Scientist: How does a small protein grip a stretch of sheet where charged, aromatic and aliphatic side chains lie close together? That is the problem posed by our target, a DNA primase/polymerase bifunctional N-terminal domain-containing protein from Streptomyces.

The target sequence is: MMSDPERGPGPQPPRWMPTGDESDLRPVGEWWDVIRTVEVIGLRAIDLLEEAGCQVGPVILHPESLEPRLYFLVPAGASSNWNEPDTVALGRTCHIVVPPITKTSPPGLHWRKPPSAPRVLSEREPLRRAIAKARRERRGRSPGSSRNGFH

The starting minibinder, 65 residues long, is: MAFLDLTPVPQKDGKLRFALENENRAVYAFTEDGELLPTNDGITPEELEEARAEIARYLERERRR

Modelled complex:
Amino acid sequence: MMSDPERGPGPQPPRWMPTGDESDLRPVGEWWDVIRTVEVIGLRAIDLLEEAGCQVGPVILHPESLEPRLYFLVPAGASSNWNEPDTVALGRTCHIVVPPITKTSPPGLHWRKPPSAPRVLSEREPLRRAIAKARRERRGRSPGSSRNGFH
Amino acid sequence: MAFLDLTPVPQKDGKLRFALENENRAVYAFTEDGELLPTNDGITPEELEEARAEIARYLERERRR
């Protein structure tokens, strides 16, 4: 298992996971890309993915800011044709802060969805659809919004 | 978000690095001396100046504590 972390899901964390108890900076684009959403939209997208039976990859929550945000880890390269409004697609020209695996609650950045296996990431298109639906739900909160029978 | 969010990231050698982010921009990483980390790209001169100012203000507040 020299170059395939997928073969070691047990006590062998991904190479990008910070060691110890501190967060660290990791380059985007090497192991994964990132889709950033505002928290409300991202939390709803997680619910929609789970309701649809889709896997949800790791998600970081940054709760201390003027607008709390979620960062979805997606396959490397997935940011380059990303066109969903009110999101930010991050690729290889930047970094993000990654919390240690044990940090699953505030304060500070923490895992809203911890990595469950080294290679499991949110897939681009299911995530995009979930975000789009979450955004439509917020915008369509007037009379005549979606009926229960039209999922 | 109208400004760069600033997240300090302690390093093992006791120094800080910073992640700076705004609502429509990439997240950029800096040393405590205000230098961009390798592979960061696309920052504008205006963003760079603002980021360095934010870092300097943060470090000054920490020094006064």
């Amino acid at each position: 298992m020299m170059s395939d972390p997928e073969r070691g899901p047990g006590p062998q964390p991904p190479r990008w996971m910070p060691t110890g108890d501190e967060s660290d900076l990791r380059p985007v684009g090497e192991w994964w890309d990132v889709i950033r959403t505002v928290e409300v939209i991202g939390l709803r997208a997680i619910d929609l993915l789970e309701e649809a039976g889709c896997q949800v990859g790791p998600v970081i929550l940054h709760p201390e800011s003027l607008e709390p945000r979620l960062y979805f880890l997606v396959p490397a390269g997935a940011s380059s044709n990303w066109n969903e409004p009110d999101t930010v697609a991050l690729g290889r020209t930047c970094h993000i802060v990654v919390p240690p695996i044990t940090k699953t609650s505030p304060p500070g950045l923490h895992w809203r969805k911890p990595p469950s296996a080294p290679r499991v990431l949110s897939e681009r298109e299911p995530l995009r659809r979930a975000i789009a639906k979450a955004r439509r739900e917020r915008r369509g909160r007037s009379p005549g919004s979606s009926r229960n029978g039209f999922h | 978000m109208a400004f760069l969010d600033l997240t300090p990231v302690p390093q093992k050698d006791g120094k800080l690095r910073f992640a700076l982010e705004n609502e429509n921009r990439a997240v950029y990483a800096f040393t405590e001396d205000g230098e961009l980390l390798p592979t960061n790209d696309g920052i504008t001169p205006e963003e760079l100046e603002e980021a360095r100012a934010e870092i300097a203000r943060y470090l000054e507040r920490e020094r006064r504590r």

Colleague: Covering nonpolar surface tends to help, but polar groups that lose their water need new partners. The structures and outcomes here are all predictions, with no measured affinities behind them. In the starting model, the binder meets the target through three strands and nearby loops. Each trial mutates the running best and is compared with it.

Scientist: What does E to R at position 21, in the binder's second strand, do?

Colleague: Predicted affinity decreases. Binder E21 forms salt bridges with target R36 and R69 and a hydrogen bond to target Y71, while resting against all of them. With arginine there is no reliable pose, plausibly because a positive charge now faces a positive patch.

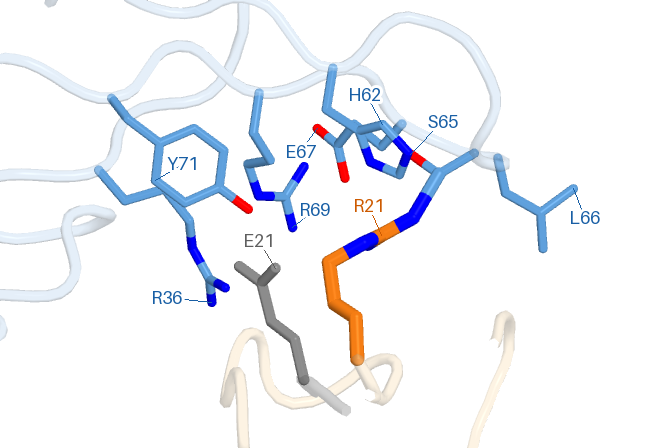
E to R at position 21, with the old side chain gray, the new one orange, and target residues, including R36, R69 and Y71, blue. Here and below, any dashes link polar atoms that lie close in one sampled model; the description keeps to bonds found in a majority of the models.

Scientist: And E to M at position 21, with E to D at position 23 in the following loop?

Colleague: The modelled interaction gets weaker. Methionine cannot make the salt bridges of binder E21, while binder E23 had a backbone hydrogen bond to target R36. The variant's placement is uncertain. Losing the charge at position 21 is a likely cause, but this trial cannot separate the mutations.

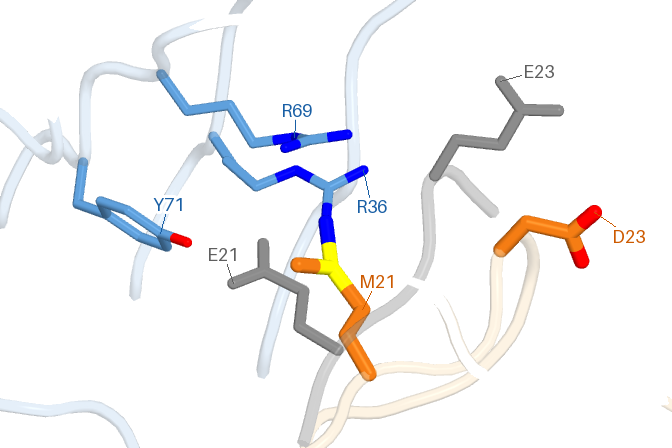
E to M at position 21 and E to D at position 23, with target R36, R69 and Y71.

Scientist: What about D to L at position 5, in the first strand?

Colleague: That is computed to be unfavorable. Binder D5 has a salt bridge with target R69, whereas leucine lies against target H62. The new packing apparently does not repay the lost polar contact.

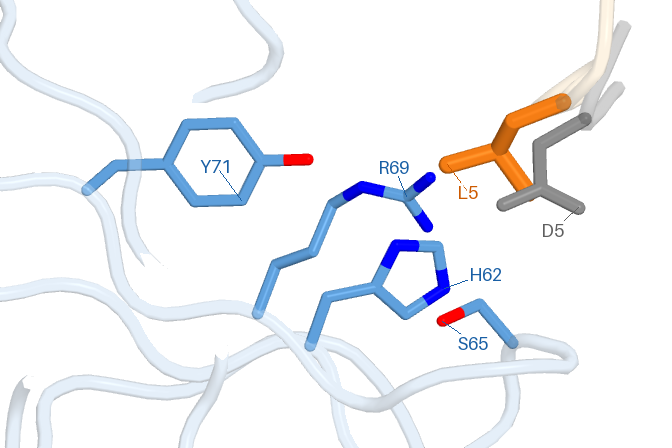
D to L at position 5, with target H62, S65, R69 and Y71.

Scientist: Suppose V to W at position 27, in the third strand, comes with D to H at position 41, in a loop?

Colleague: Predicted affinity falls. Tryptophan reaches target Y71, H95, I96 and V97, but valine's backbone pairing with target H95 disappears. Histidine only grazes target C94, where aspartate had paired backbones with target T93. Hydrogen bonds from binder Q11 to target D24 and binder N40 to target H95 also go. Broader packing seems a poor trade for those bonds, though neither mutation can be blamed alone.

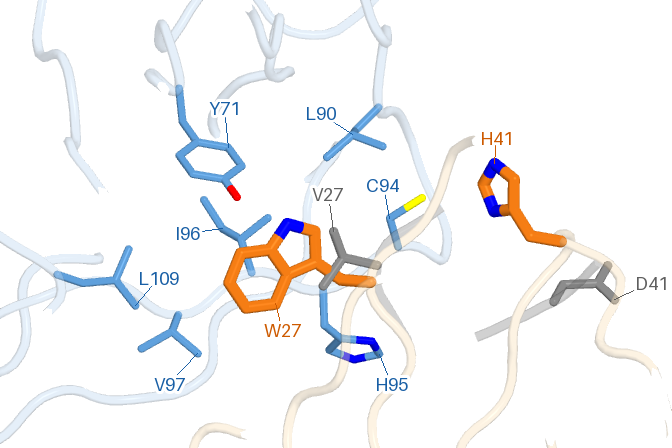
V to W at position 27 and D to H at position 41, with target residues including Y71, C94, H95 and V97.

Scientist: How does L to Y at position 37, a loop residue, fare?

Colleague: Predicted affinity is essentially unchanged. Either side chain rests on target H95. Binder N40 swaps its hydrogen bond to target H95 for a backbone one to target T93, on which binder D41 stops packing. These shifts may cancel, and the starting design remains the running best.

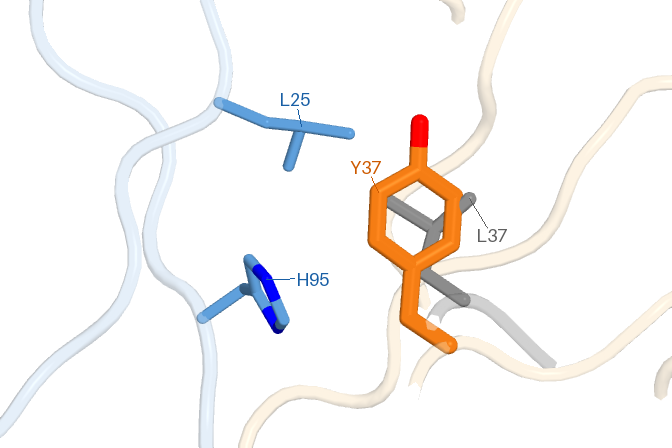
L to Y at position 37, with target L25 and H95.

Scientist: What happens with E to K at position 21?

Colleague: The modelled interaction gets much weaker. No dependable pose emerges. Lysine cannot replace glutamate's salt bridges to target R36 and R69, and probably repels those arginines.

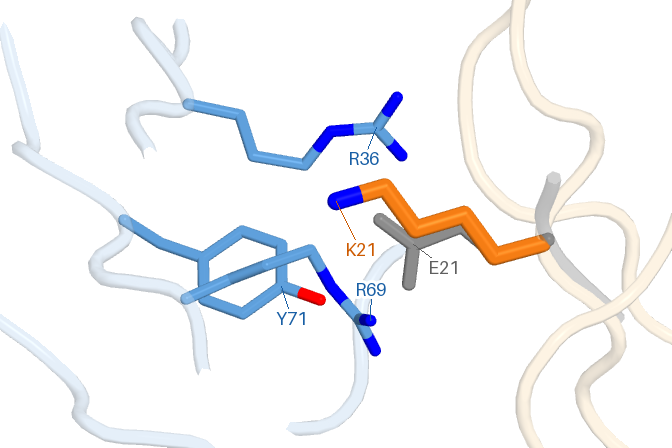
E to K at position 21, laid onto the earlier design's pose, with target R36, R69 and Y71.

Scientist: And N to S at position 40, in a loop?

Colleague: Predicted affinity increases, making this the running best. Asparagine had a hydrogen bond to target H95, while serine only brushes target T93 and H95. The contacts do not explain the gain.

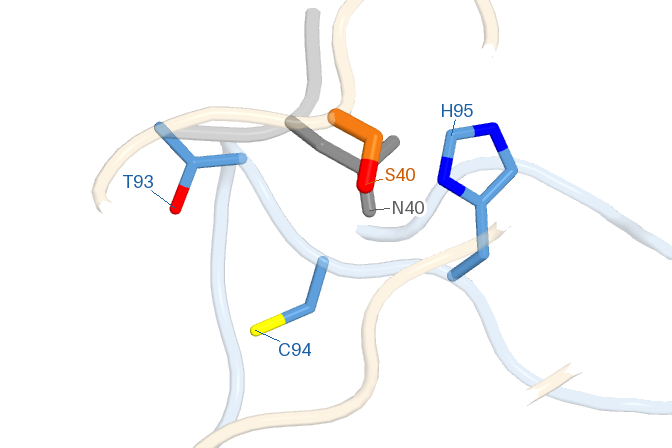
N to S at position 40, with target T93, C94 and H95.

Scientist: What does D to G at position 5 do on that background?

Colleague: It is computed to be strongly unfavorable. In this running best, binder D5 sits against target H62 and S65; the glycine variant cannot be placed with confidence. Removing the side chain may both sacrifice that contact and loosen the first strand.

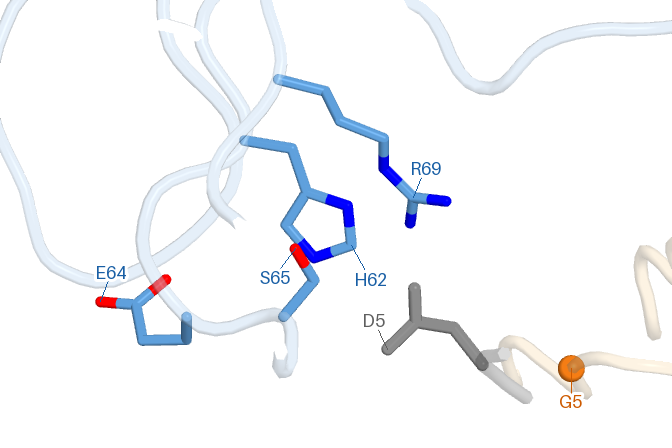
D to G at position 5, with target H62, E64, S65 and R69.

Scientist: Take N to T at position 24 with P to M at position 38, both in loops.

Colleague: Predicted affinity drops sharply, and the pose becomes uncertain. Binder N24 only skimmed target R36, as binder P38 did target H95, so lost contacts explain little. Either residue may help set its loop's shape.

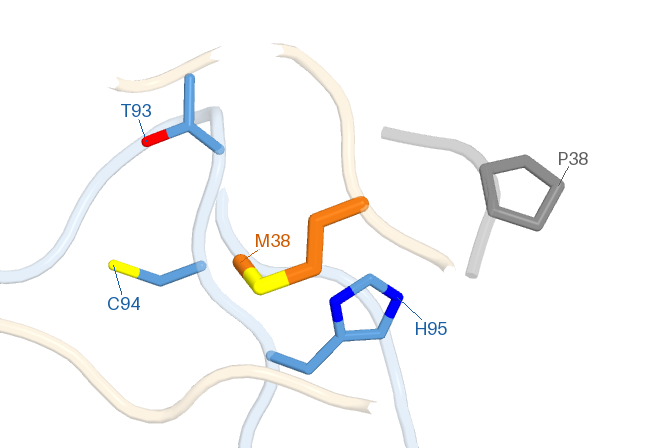
P to M at position 38, laid onto the earlier design's pose, with target T93, C94 and H95.

Scientist: What about R to S at position 25, in the third strand?

Colleague: The modelled interaction weakens. Arginine had only glancing contact with target R36, V88 and L90. Serine packs against the first two and hydrogen bonds to target R36, and binder S40 gains a hydrogen bond to target H95. However, binder T7 and V9 lose their packing on target V97, as does binder E21 on target R36. The local gain may come at the expense of fit elsewhere.

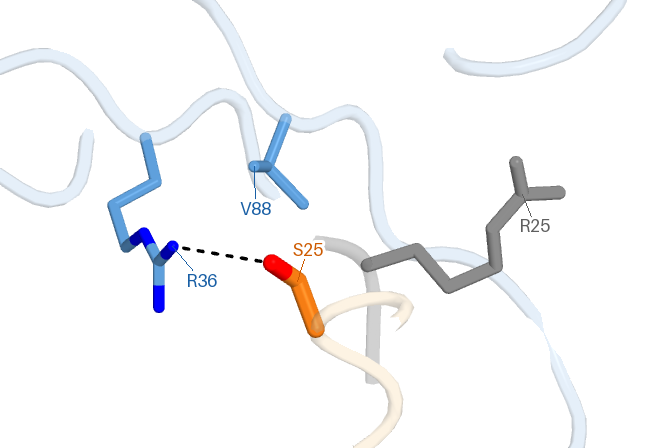
R to S at position 25, with target R36 and V88.

Scientist: And next along that strand, A to N at position 26?

Colleague: There is a large decrease in predicted affinity. Alanine lightly touches target L90 and C94, and asparagine yields no trustworthy pose. A larger, polar group may fit badly beside those nonpolar residues. The running best still carries only the mutation at position 40.

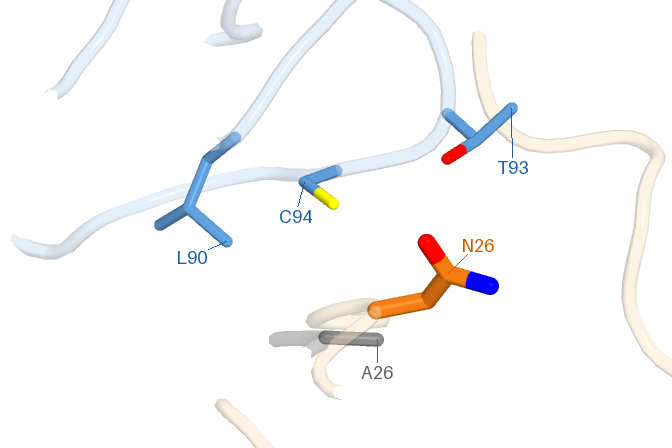
A to N at position 26, with target L90, T93 and C94.

Scientist: What does E to R at position 23, in the loop after the second strand, do?

Colleague: The modelled interaction gets much stronger, and this becomes the running best. The backbone hydrogen bond to target R36 survives, and arginine adds a salt bridge with target E67. The likely reason is that a charge that could repel that glutamate now attracts it.

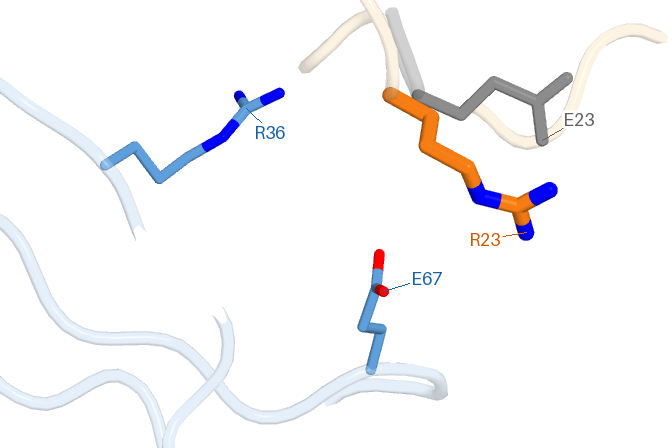
E to R at position 23, with target R36 and E67.

Scientist: How about T to A at position 7, in the first strand?

Colleague: Predicted affinity decreases greatly. Threonine nestles against target V97, which alanine hardly reaches. Its branched side chain probably supplies useful packing and may also support the strand.

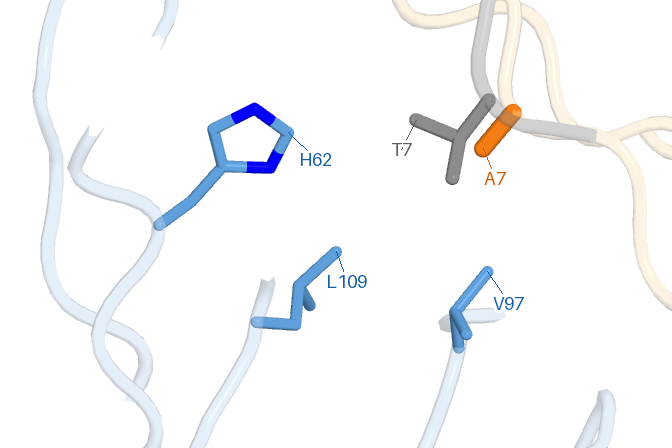
T to A at position 7, with target H62, V97 and L109.

Scientist: What follows from D to T at position 5 with A to G at position 26?

Colleague: The pair is computed to be favorable, and both enter the running best. Binder D5, here salt-bridged to target R69, gives way to a threonine that hydrogen bonds to that arginine and packs against target H62. Glycine keeps alanine's faint contact with target L90 and C94, though not with target R36, and binder V27 gains packing on target L90. Threonine may combine polarity with fit, or glycine may let its neighbor approach; neither is isolated.

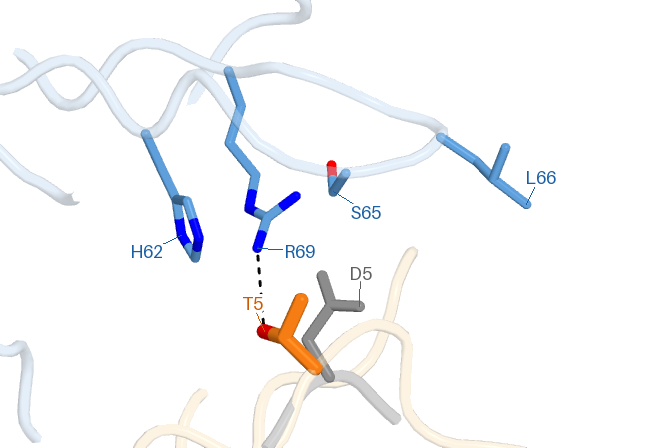
D to T at position 5, with target H62, S65, L66 and R69.

Scientist: And T to E at position 7?

Colleague: The modelled interaction becomes far weaker. Glutamate retains contact with target V97 and adds target L109. Binder S40 gains a hydrogen bond to target H95, while binder V27 loses its packing on target L90. Pressing a charge against nonpolar side chains probably costs more than the extra contact returns.

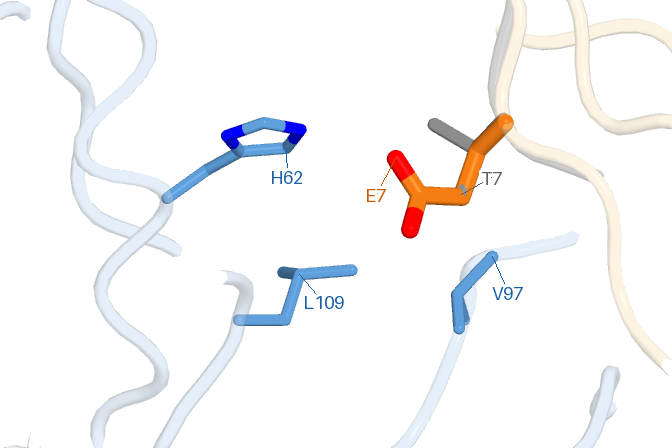
T to E at position 7, with target H62, V97 and L109.

Scientist: What about L to I at position 4 with T to V at position 7, both in the first strand?

Colleague: Predicted affinity holds about level, so neither is kept. Leucine lies against target E67 and R69, isoleucine only against the latter. Valine keeps target V97 and adds target L109, while binder L37 loses its packing on target H95. Valine's resemblance to threonine suggests that shape matters more than the hydroxyl, although the mutations could offset each other.

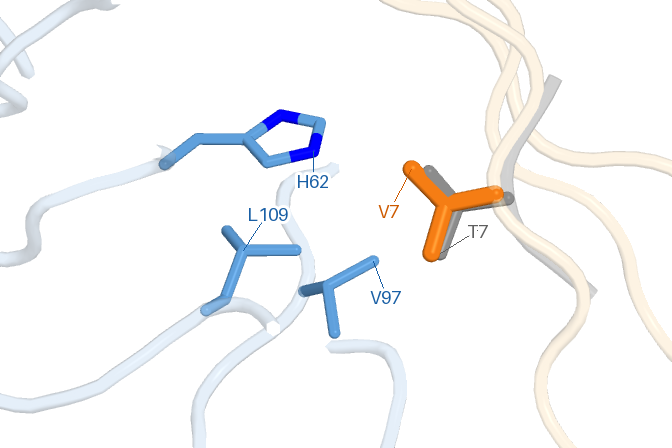
T to V at position 7, with target H62, V97 and L109.

Scientist: How does E to K at position 21 fare in the current running best?

Colleague: Again it is computed to be highly unfavorable. Glutamate still engages target R36, R69 and Y71, and lysine leaves no credible pose. The mutations gained elsewhere apparently cannot compensate for reversing this charge.

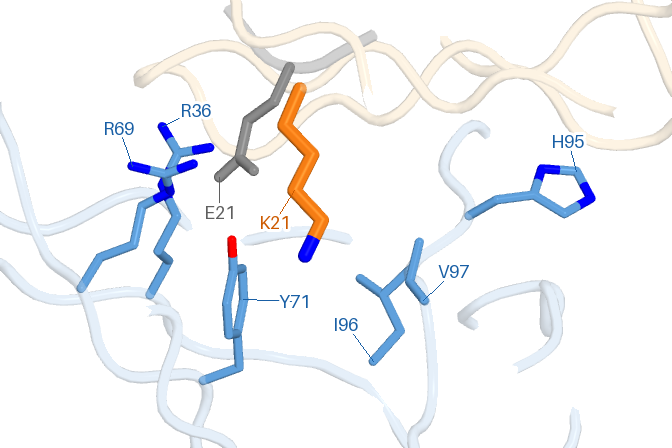
E to K at position 21, laid onto the earlier design's pose, with target residues including R36, R69 and Y71.

Scientist: And E to D at position 21?

Colleague: The modelled interaction is about as strong as before. Aspartate loses glutamate's packing but preserves the salt bridges to target R36 and R69 and the hydrogen bond to target Y71. Binder S40 gains a hydrogen bond to target H95, and binder G42 pairs backbones with target T93; binder V27 and D41 lose packing on target L90 and T93, respectively. Charge seems more important here than length. The running best keeps glutamate.

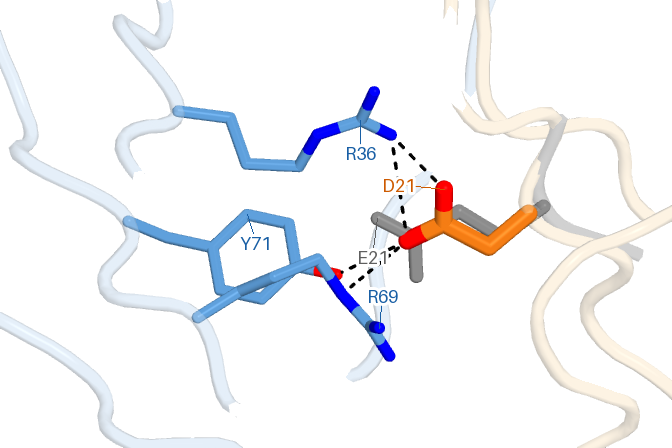
E to D at position 21, with target R36, R69 and Y71.

Scientist: What does R to E at position 61, in the binder's helix, do?

Colleague: Predicted affinity shows no real change, and the mutation is not kept. Neither side chain has a lasting contact with the target, which probably explains why this charge reversal is tolerated.

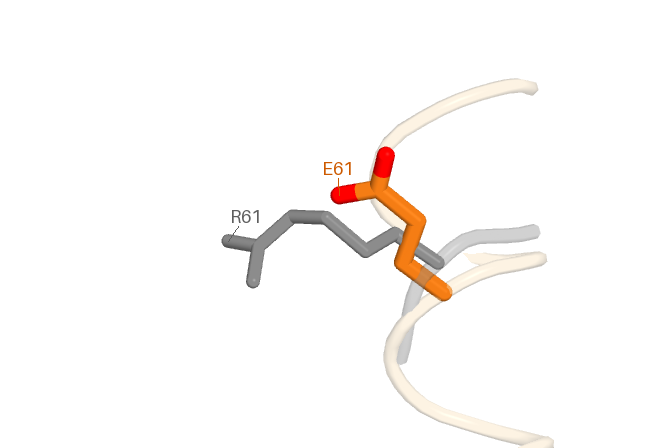
R to E at position 61, with no target residue close enough to draw.

Scientist: Which design is best overall?

Colleague: The one carrying D to T at position 5, E to R at position 23, A to G at position 26 and N to S at position 40. Its predicted affinity is far above the starting design's, and its interface is modelled with confidence.

Its sequence is: MAFLTLTPVPQKDGKLRFALENRNRGVYAFTEDGELLPTSDGITPEELEEARAEIARYLERERRR

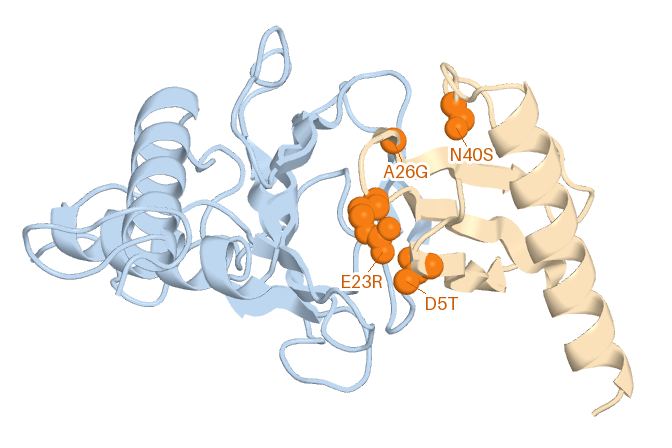
The whole final complex, with the target pale blue, the binder pale orange, and side chains that differ from the start as orange spheres.

Scientist: So what does this target want from a binder?

Colleague: The predictions favor charges matched locally: an acidic side chain at binder position 21 for target R36, R69 and Y71, and arginine at binder position 23 for target E67. In the first strand, they favor a compact, branched, uncharged residue at position 7 against target V97, and a polar residue at position 5 able to bond with target R69.

They also favor a very small residue at binder position 26, serine at position 40 for reasons that remain unclear, and intact backbone pairing from binder V27 and D41 to target H95 and T93. They argue against positive charge at binder position 21, alanine or glutamate at 7, glycine or leucine at 5, asparagine at 26, and mutations that gain local contacts while disturbing the rest of the interface.